Side-chain requirements of an antibody Fv against a G2P C-terminal domain protein

A site that mixes exposed hydrocarbon with hydroxyl groups and charges poses a double problem: a binder must bury the nonpolar surface while finding partners for the polar groups it removes from water. The largely helical site considered here belongs to a replication-associated protein G2P C-terminal domain-containing protein from Pseudomonadaceae. All structures and binding effects described are computed, and none is measured in the laboratory.

Target sequence: MTCRELIETLLSRQIVSSQLSAYSTAIYYQLWREGCVFDSSDRSVQTHRARLRKLGFDIVKPYVAE

Starting Fv: VH: QVQLQQSGPRLVRPSQTLSLTCAISGDSVDSLYSTWSWIRQSPSRGLEWLGRTYFYLEWSNDYAVSVKSRITVNPDTSRNQFTLQLNSVTPEDTALYYCARSLLLHLDFDIWGQGTLVTVSS VL: QSALTQPASVSGSPGQSITISCTGTSSNIGGDYPVSWYQQHPDKAPKVLLYEDSQRASGVSSRFSGSKSGNTASLTISGLQAEDQADYHCSSLGILDLYVFGGGTKLTVL

Structure prediction before any mutation:
């Protein structure tokens, strides 16, 4: 899923209600796909994790390329 | 290490255009992670966000409804700066003007310029 | 008029706790848009304290905490110190990705 497709899906499914919130979550998704490891105790991480889990992604687990 | 340095005139006549510049060091105006805003402060209205420019996938601008008909915020990648133009000013536009950065990760204004007090009067 | 409502002033004694409220509408705070808080000393630019309702910015003391419920966000300052005397501003994103600010609160430490 591209970042543009992710942003469109977050908004159309009303997972976020602002475009900037969608962009913020898309940056977490992009960093995760690039191999960043997130601290699951960080509240910002949990916020974006919750949004992305609705799309089937869990950013506190290692990204596995298909 | 990110710093915002403001410049521009401090006195503007009614009906003229207010123009301010914000020079960026330690970051890039076209950074994929940053947005660039103008915010003003007056005793009667407090802090008031005016608008922004940013580059994420493409250049975008958003403006507050109260000024949308009169405002332009432009990036300048060659000088690593961004500008405010506010047309048709009145004495009600007298305020302390700030430029500020907001990160797409946090959506807060984490870096502010030093402020420029602009007086609009005859 | 400010889109977000804050008390004009609050006061407290050193060592006490105080809470500053920030009330919006369903178009901003009540729509679960993120809230930020700023401290501003005289003749200085605002400095971010909290973002995303309750996250402390780097270097901000744990004496500052935030919460949000319904249309209202709150900033709590515990262990009040003389240097906490300042203006405090809340902000929220809202509909159309626009930012709005509160009218500001002057905190006096007596």
């Amino acid at each position: 899923m591209t970042c543009r497709e992710l942003i469109e899906t977050l908004l159309s499914r009303q997972i976020v209600s602002s475009q900037l919130s969608a962009y913020s979550t898309a940056i977490y998704y992009q960093l995760w796909r690039e191999g960043c490891v997130f601290d699951s105790s960080d509240r910002s991480v949990q916020t974006h994790r919750a949004r992305l889990r609705k799309l089937g992604f869990d950013i506190v687990k290692p990204y596995v390329a298909e | 290490q990110v710093q915002l340095q403001q410049s521009g005139p401090r006195l503007v006549r009614p009906s003229q255009t207010l123009s301010l510049t914000c020079a960026i060091s330690g970051d890039s105006v076209d950074s994929l992670y940053s947005t660039w805003s103008w915010i003003r402060q007056s005793p009667s209205r407090g802090l008031e966000w005016l608008g922004r420019t940013y580059f994420y996938l493409e250049w975008s601008n958003d403006y507050a409804v109260s000024v949308k008909s009169r405002i332009t915020v432009n990036p300048d990648t060659s000088r690593n700066q961004f500008t405010l133009q506010l047309n048709s000013v009145t004495p009600e536009d007298t305020a302390l003007y700030y430029c500020a950065r907001s990160l797409l990760l946090h959506l807060d204004f984490d870096i502010w310029g030093q402020g420029t007090l602009v007086t609009v009067s005859s | 008029q400010s889109a977000l409502t804050q008390p004009a002033s609050v006061s407290g004694s050193p060592g006490q706790s105080i809470t500053i409220s920030c009330t919006g509408t369903s178009s901003n705070i009540g729509g679960d848009y993120p809230v930020s808080w700023y401290q501003q000393h005289p003749d200085k630019a605002p400095k971010v304290l909290l973002y995303e309702d309750s996250q402390r910015a780097s270097g901000v003391s744990s004496r500052f905490s935030g919460s949000k419920s319904g249309n209202t966000a709150s900033l709590t300052i515990s262990g009040l110190q003389a240097e906490d005397q300042a203006d405090y501003h809340c902000s929220s994103l809202g509909i159309l990705d626009l930012y709005v600010f509160g009218g500001g609160t002057k905190l006096t430490v007596l």

The prefixes H: and L: mark the binder's heavy and light chains, and target residues carry no prefix. Numbering runs sequentially along each chain. Each candidate is built on and compared with the current lead, initially the starting Fv.

The substitution H:L57->F, in CDR-H2, is predicted to be neutral. Leucine rests against R4, whereas phenylalanine only grazes C3, R4 and I7, so the larger ring seems to add no firm contact. Leucine stays.

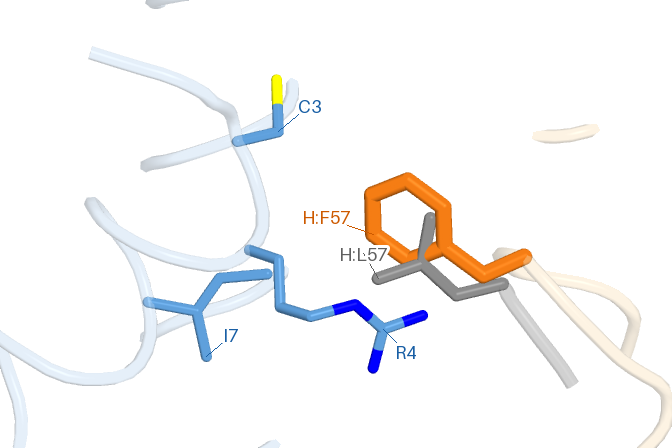
H:L57->F beside C3, R4 and I7, with the old side chain gray, the new one orange and target residues blue. Each close-up shows one of several predicted models, with close polar atoms joined by dashes; the description keeps to bonds found in a majority of the models.

Next door, H:Y56->F has essentially no predicted effect and is not adopted. Both rings lie against I7, Y23 and I27, suggesting that the hydroxyl contributes little in this background.

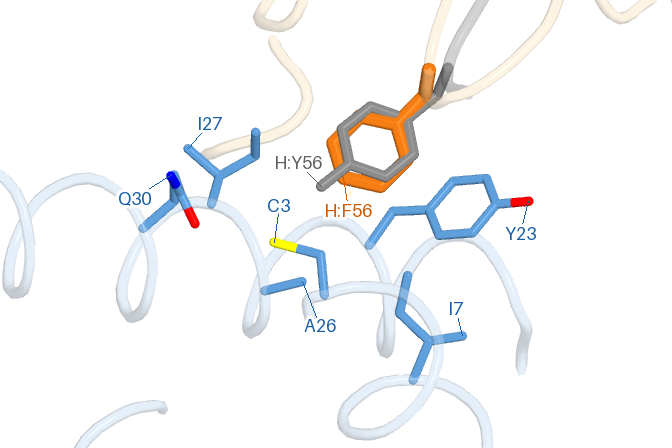
H:Y56->F among target residues including I7, Y23 and I27.

In CDR-L3, L:L93->Y is predicted to impair binding. Leucine contacts L20, and the tyrosine candidate cannot be placed reliably on the target. A bulky ring may fit poorly here, although no dependable structure shows this.

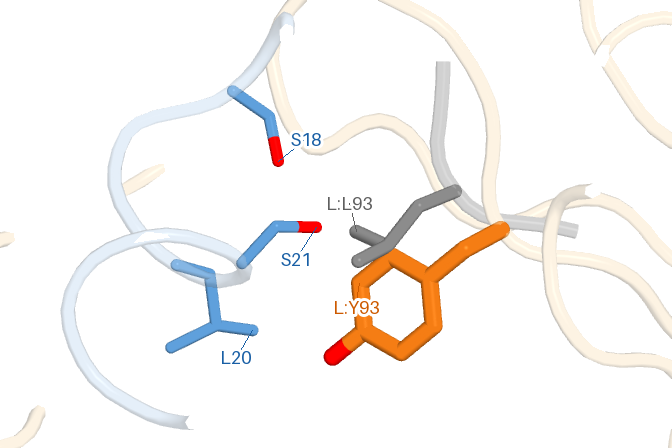
L:L93->Y with S18, L20 and S21.

For L:D97->F, in the same loop, the predicted effect is negative. Aspartate sits against S18, Q19 and L20, hydrogen bonding to S18 and the Q19 backbone. The new binding mode is uncertain, but phenylalanine can form neither bond, which plausibly accounts for the loss.

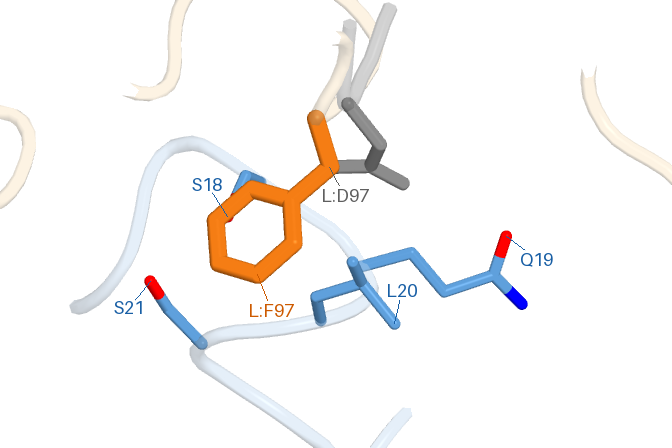
L:D97->F overlaid on the earlier pose, near S18, Q19, L20 and S21.

H:L57->A is predicted to be deleterious. It yields no trustworthy model of the complex, but alanine is probably too short to reach R4 as leucine does. Since phenylalanine is tolerated, this position appears to need some nonpolar bulk.

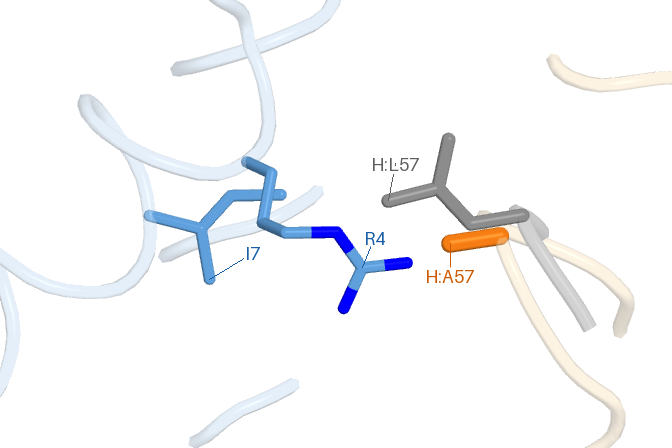
H:L57->A with R4 and I7.

The CDR-L2 substitution L:S54->Q leaves predicted binding about the same. Serine's hydrogen bond to R43 gives way to a glancing contact, and L:L93 loses touch with L20. The contacts do not explain why this costs so little. The starting Fv remains the current lead.

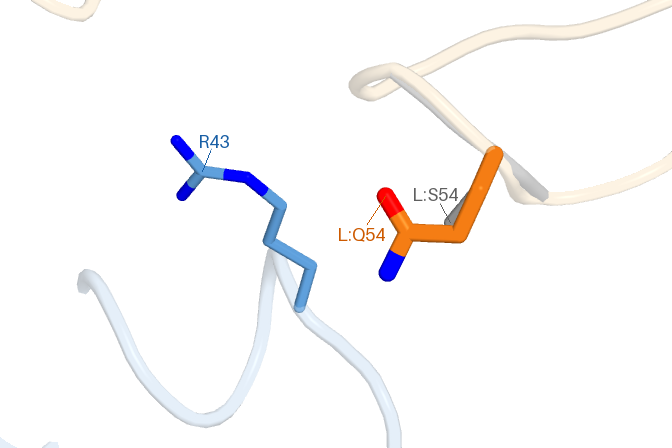
L:S54->Q near R43, with the old binder overlaid on the new pose.

L:Q55->K is predicted to improve binding, and this candidate becomes the current lead. Glutamine leans on R43, whereas lysine forms a salt bridge with D42. Elsewhere, L:D32 pairs with R43 and the H:Y56 backbone hydrogen bonds to Y23. These gains apparently outweigh the approach of L:E52 to the like-charged D42, the loss of L20 packing by H:L107 and L:L93, and the loss of the bond from L:D97 to the Q19 backbone.

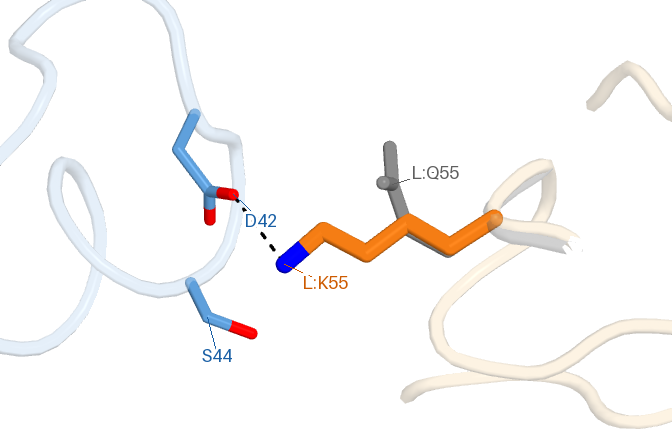
L:Q55->K near D42 and S44, with the old binder overlaid on the new pose.

The pair H:E58->Y + L:K55->R has a strongly negative predicted effect. In the current lead, the glutamate only brushes R4, Q19 and Y23, while the lysine pairs with D42. Arginine keeps the positive charge but alters its geometry, and tyrosine replaces an acid with a ring. With no reliable pose and neither substitution tested alone, the cause is unresolved.

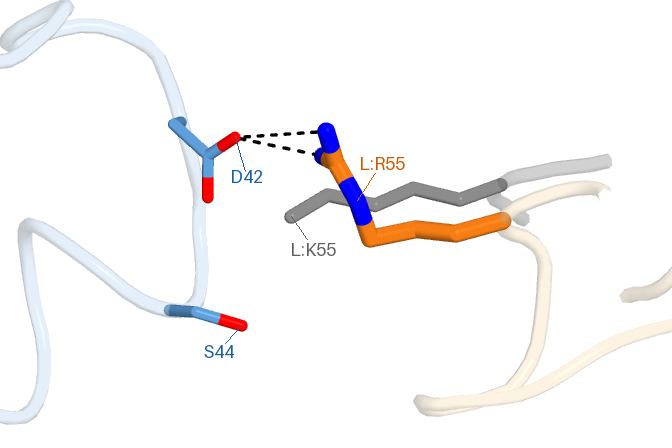
L:K55->R with D42 and S44.

In CDR-H3, H:L104->I is predicted to be beneficial and is carried forward. Leucine contacts L20 and I27 and bonds through its backbone to S24. Isoleucine gives up that bond but fits against L20, Y23, S24 and I27, while L:D97 loses its packing with L20. Branching nearer the backbone may suit this helix face better.

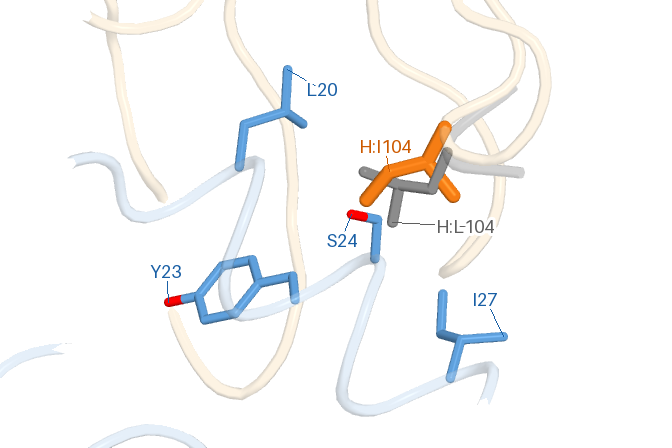
H:L104->I with L20, Y23, S24 and I27.

H:L107->Y is predicted to impair binding. Leucine merely skims L20, and tyrosine adds a hydrogen bond to S24. One possible explanation is that the bond fails to repay the cost of accommodating a larger, more polar side chain.

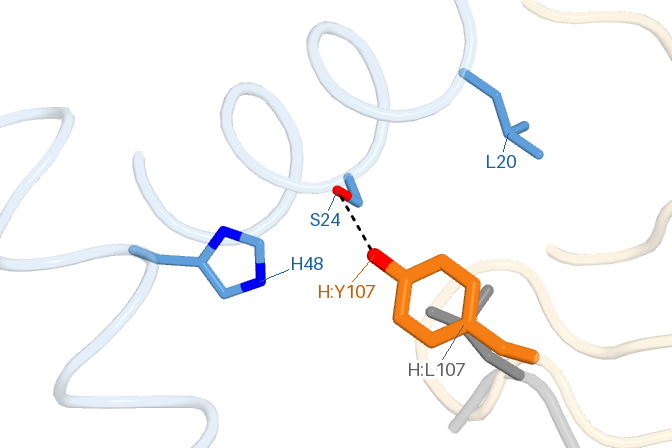
H:L107->Y with L20, S24 and H48.

The candidate H:Y56->F + H:L107->F is predicted to be strongly deleterious. H:F107 now presses against L20. H:F56 keeps I7 and Y23 and adds C3 and A26, but loses I27 and the backbone bond to Y23. Both candidates with a ring at heavy position 107 fare poorly, which casts suspicion there, although H:Y56->F may no longer be neutral in this background.

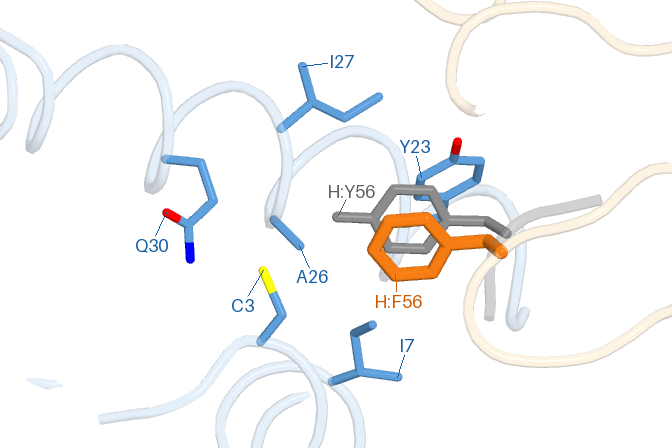
H:Y56->F with C3, I7, Y23, A26, I27 and Q30.

For H:L32->D + L:D32->P, in CDR-H1 and CDR-L1, the predicted effect is large and negative. The first substitution puts a charge where leucine lightly touches the nonpolar I27. The second removes the acid that pairs with R43 and constrains the backbone. Either could be responsible, and the modelled complex is too uncertain to distinguish them.

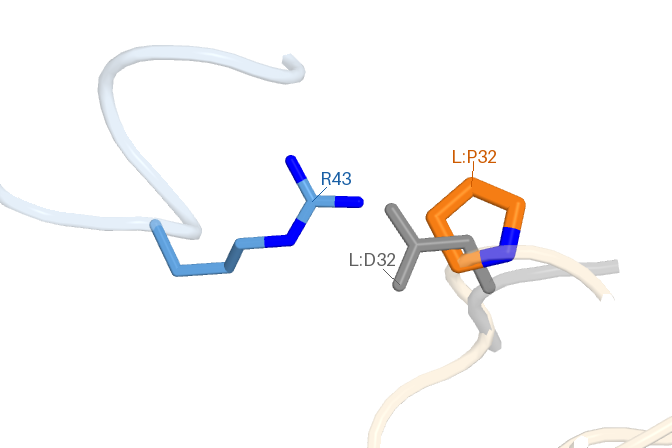
L:D32->P overlaid on the earlier pose, near R43.

In the same two loops, H:T35->L + L:P34->G is predicted to improve binding, and both substitutions enter the current lead. Leucine settles against L20, which threonine scarcely reaches, and glycine grazes R43 where proline makes no lasting contact. L:D32 switches its salt bridge from R43 to R51 and meets T47, while L:Y33 gains a hydrogen bond to S21. Better burial of L20 and a more flexible CDR-L1 are both plausible causes, but their contributions cannot be separated.

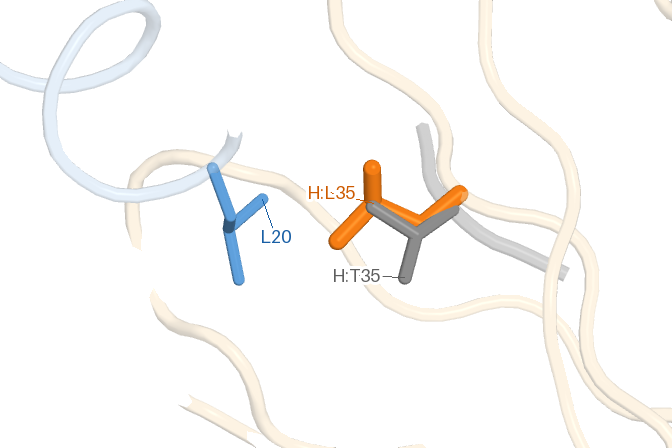
H:T35->L with L20.

L:E52->Y is predicted to be neutral and is set aside. Tyrosine removes the like-charge encounter with D42 but trades a hydrogen bond to S44 for simple packing, and the H:I104 backbone gains a bond to S24. The gains and losses may roughly cancel.

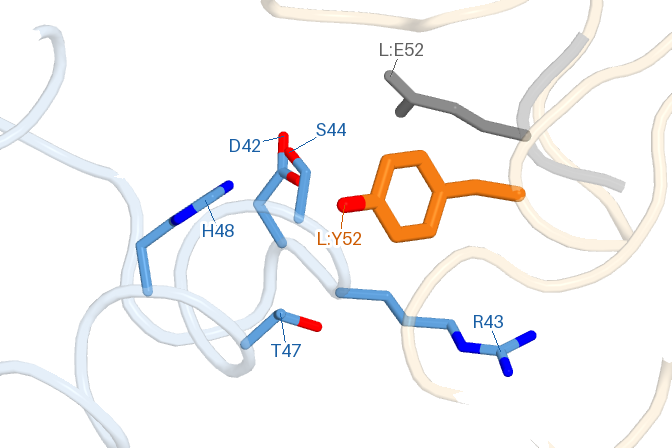
L:E52->Y with D42, R43, S44, T47 and H48.

The predicted effect of H:L32->I is positive, making this candidate the current lead. Leucine has marginal contact with I27, and isoleucine has marginal contact with I27 and Q30. So small a difference does not explain the gain.

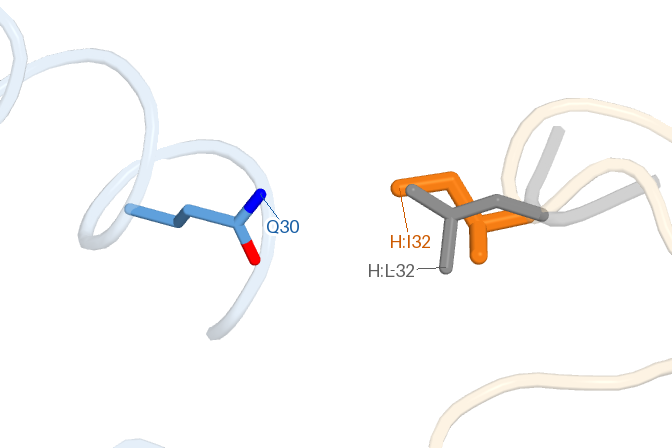
H:L32->I with Q30.

At the adjacent position, H:Y33->V is predicted to be deleterious. Tyrosine lies against I27, whereas the shorter valine has no persistent target contact. Hydrogen bonds from H:Y54 to the L20 backbone and from H:S60 to Y23 also disappear, so the ring may help to position CDR-H2.

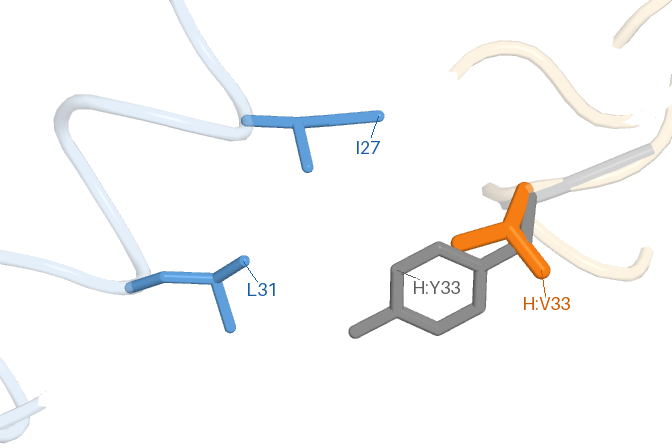
H:Y33->V with I27 and L31.

H:Y54->N + H:Y56->F is predicted to impair binding severely. H:Y54 covers L20 and Y23 and bonds to the L20 backbone, while asparagine hardly reaches Y23. H:F56 keeps the tyrosine's packing but lacks its bond to Q30 and its backbone bond to Y23. The interactions of H:R52 with L20, H:E58 with R4 and H:S60 with Y23 vanish too. New contacts from H:L105 to S24 and I27, and from L:D97 to the L20 backbone, evidently do not compensate. Losing the H:Y54 ring is a likely cause, though it is not tested alone.

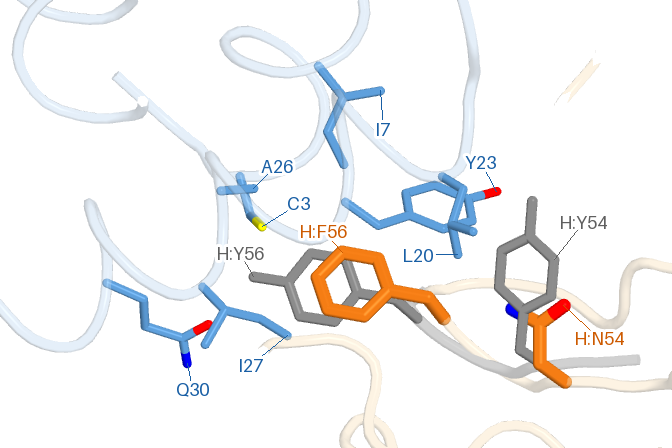
H:Y54->N + H:Y56->F among target residues including L20, Y23, I27 and Q30.

The best design overall carries H:L32->I + H:T35->L + H:L104->I + L:P34->G + L:Q55->K and is predicted to bind far better than the starting Fv, with a confidently modelled interface.

Final Fv: VH: QVQLQQSGPRLVRPSQTLSLTCAISGDSVDSIYSLWSWIRQSPSRGLEWLGRTYFYLEWSNDYAVSVKSRITVNPDTSRNQFTLQLNSVTPEDTALYYCARSLILHLDFDIWGQGTLVTVSS VL: QSALTQPASVSGSPGQSITISCTGTSSNIGGDYGVSWYQQHPDKAPKVLLYEDSKRASGVSSRFSGSKSGNTASLTISGLQAEDQADYHCSSLGILDLYVFGGGTKLTVL

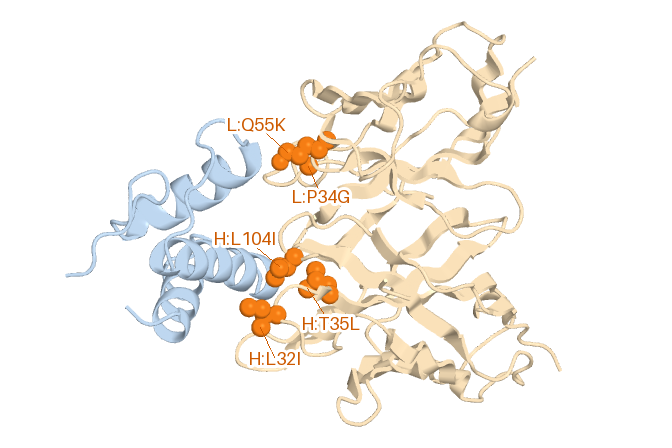
The final complex, with the target pale blue, the binder pale orange and side chains that differ from the start as orange spheres.

The predictions favor a binder that covers L20, Y23, I27 and Y28 with well-fitted nonpolar side chains. Aliphatic residues serve at H:L35, H:I104 and H:L105, and aromatic rings at H:Y33, H:Y54 and H:Y56, the latter two also forming hydrogen bonds. At the margin, isoleucine is preferred at H:I32, and R4 is met by the bulk of H:L57 and the charge of H:E58. The light chain supplies polar partners: a cation at L:K55 for D42, an acid at L:D32 for R51, and hydrogen bonding groups at L:Y33 and L:D97 for the region around S18 and S21.

The predictions disfavor shrinking H:Y33 or H:L57, and probably H:Y54, as well as introducing aromatic rings in place of H:L107, L:L93 or L:D97. On this target, matching shape and charge appears to count for more than adding size.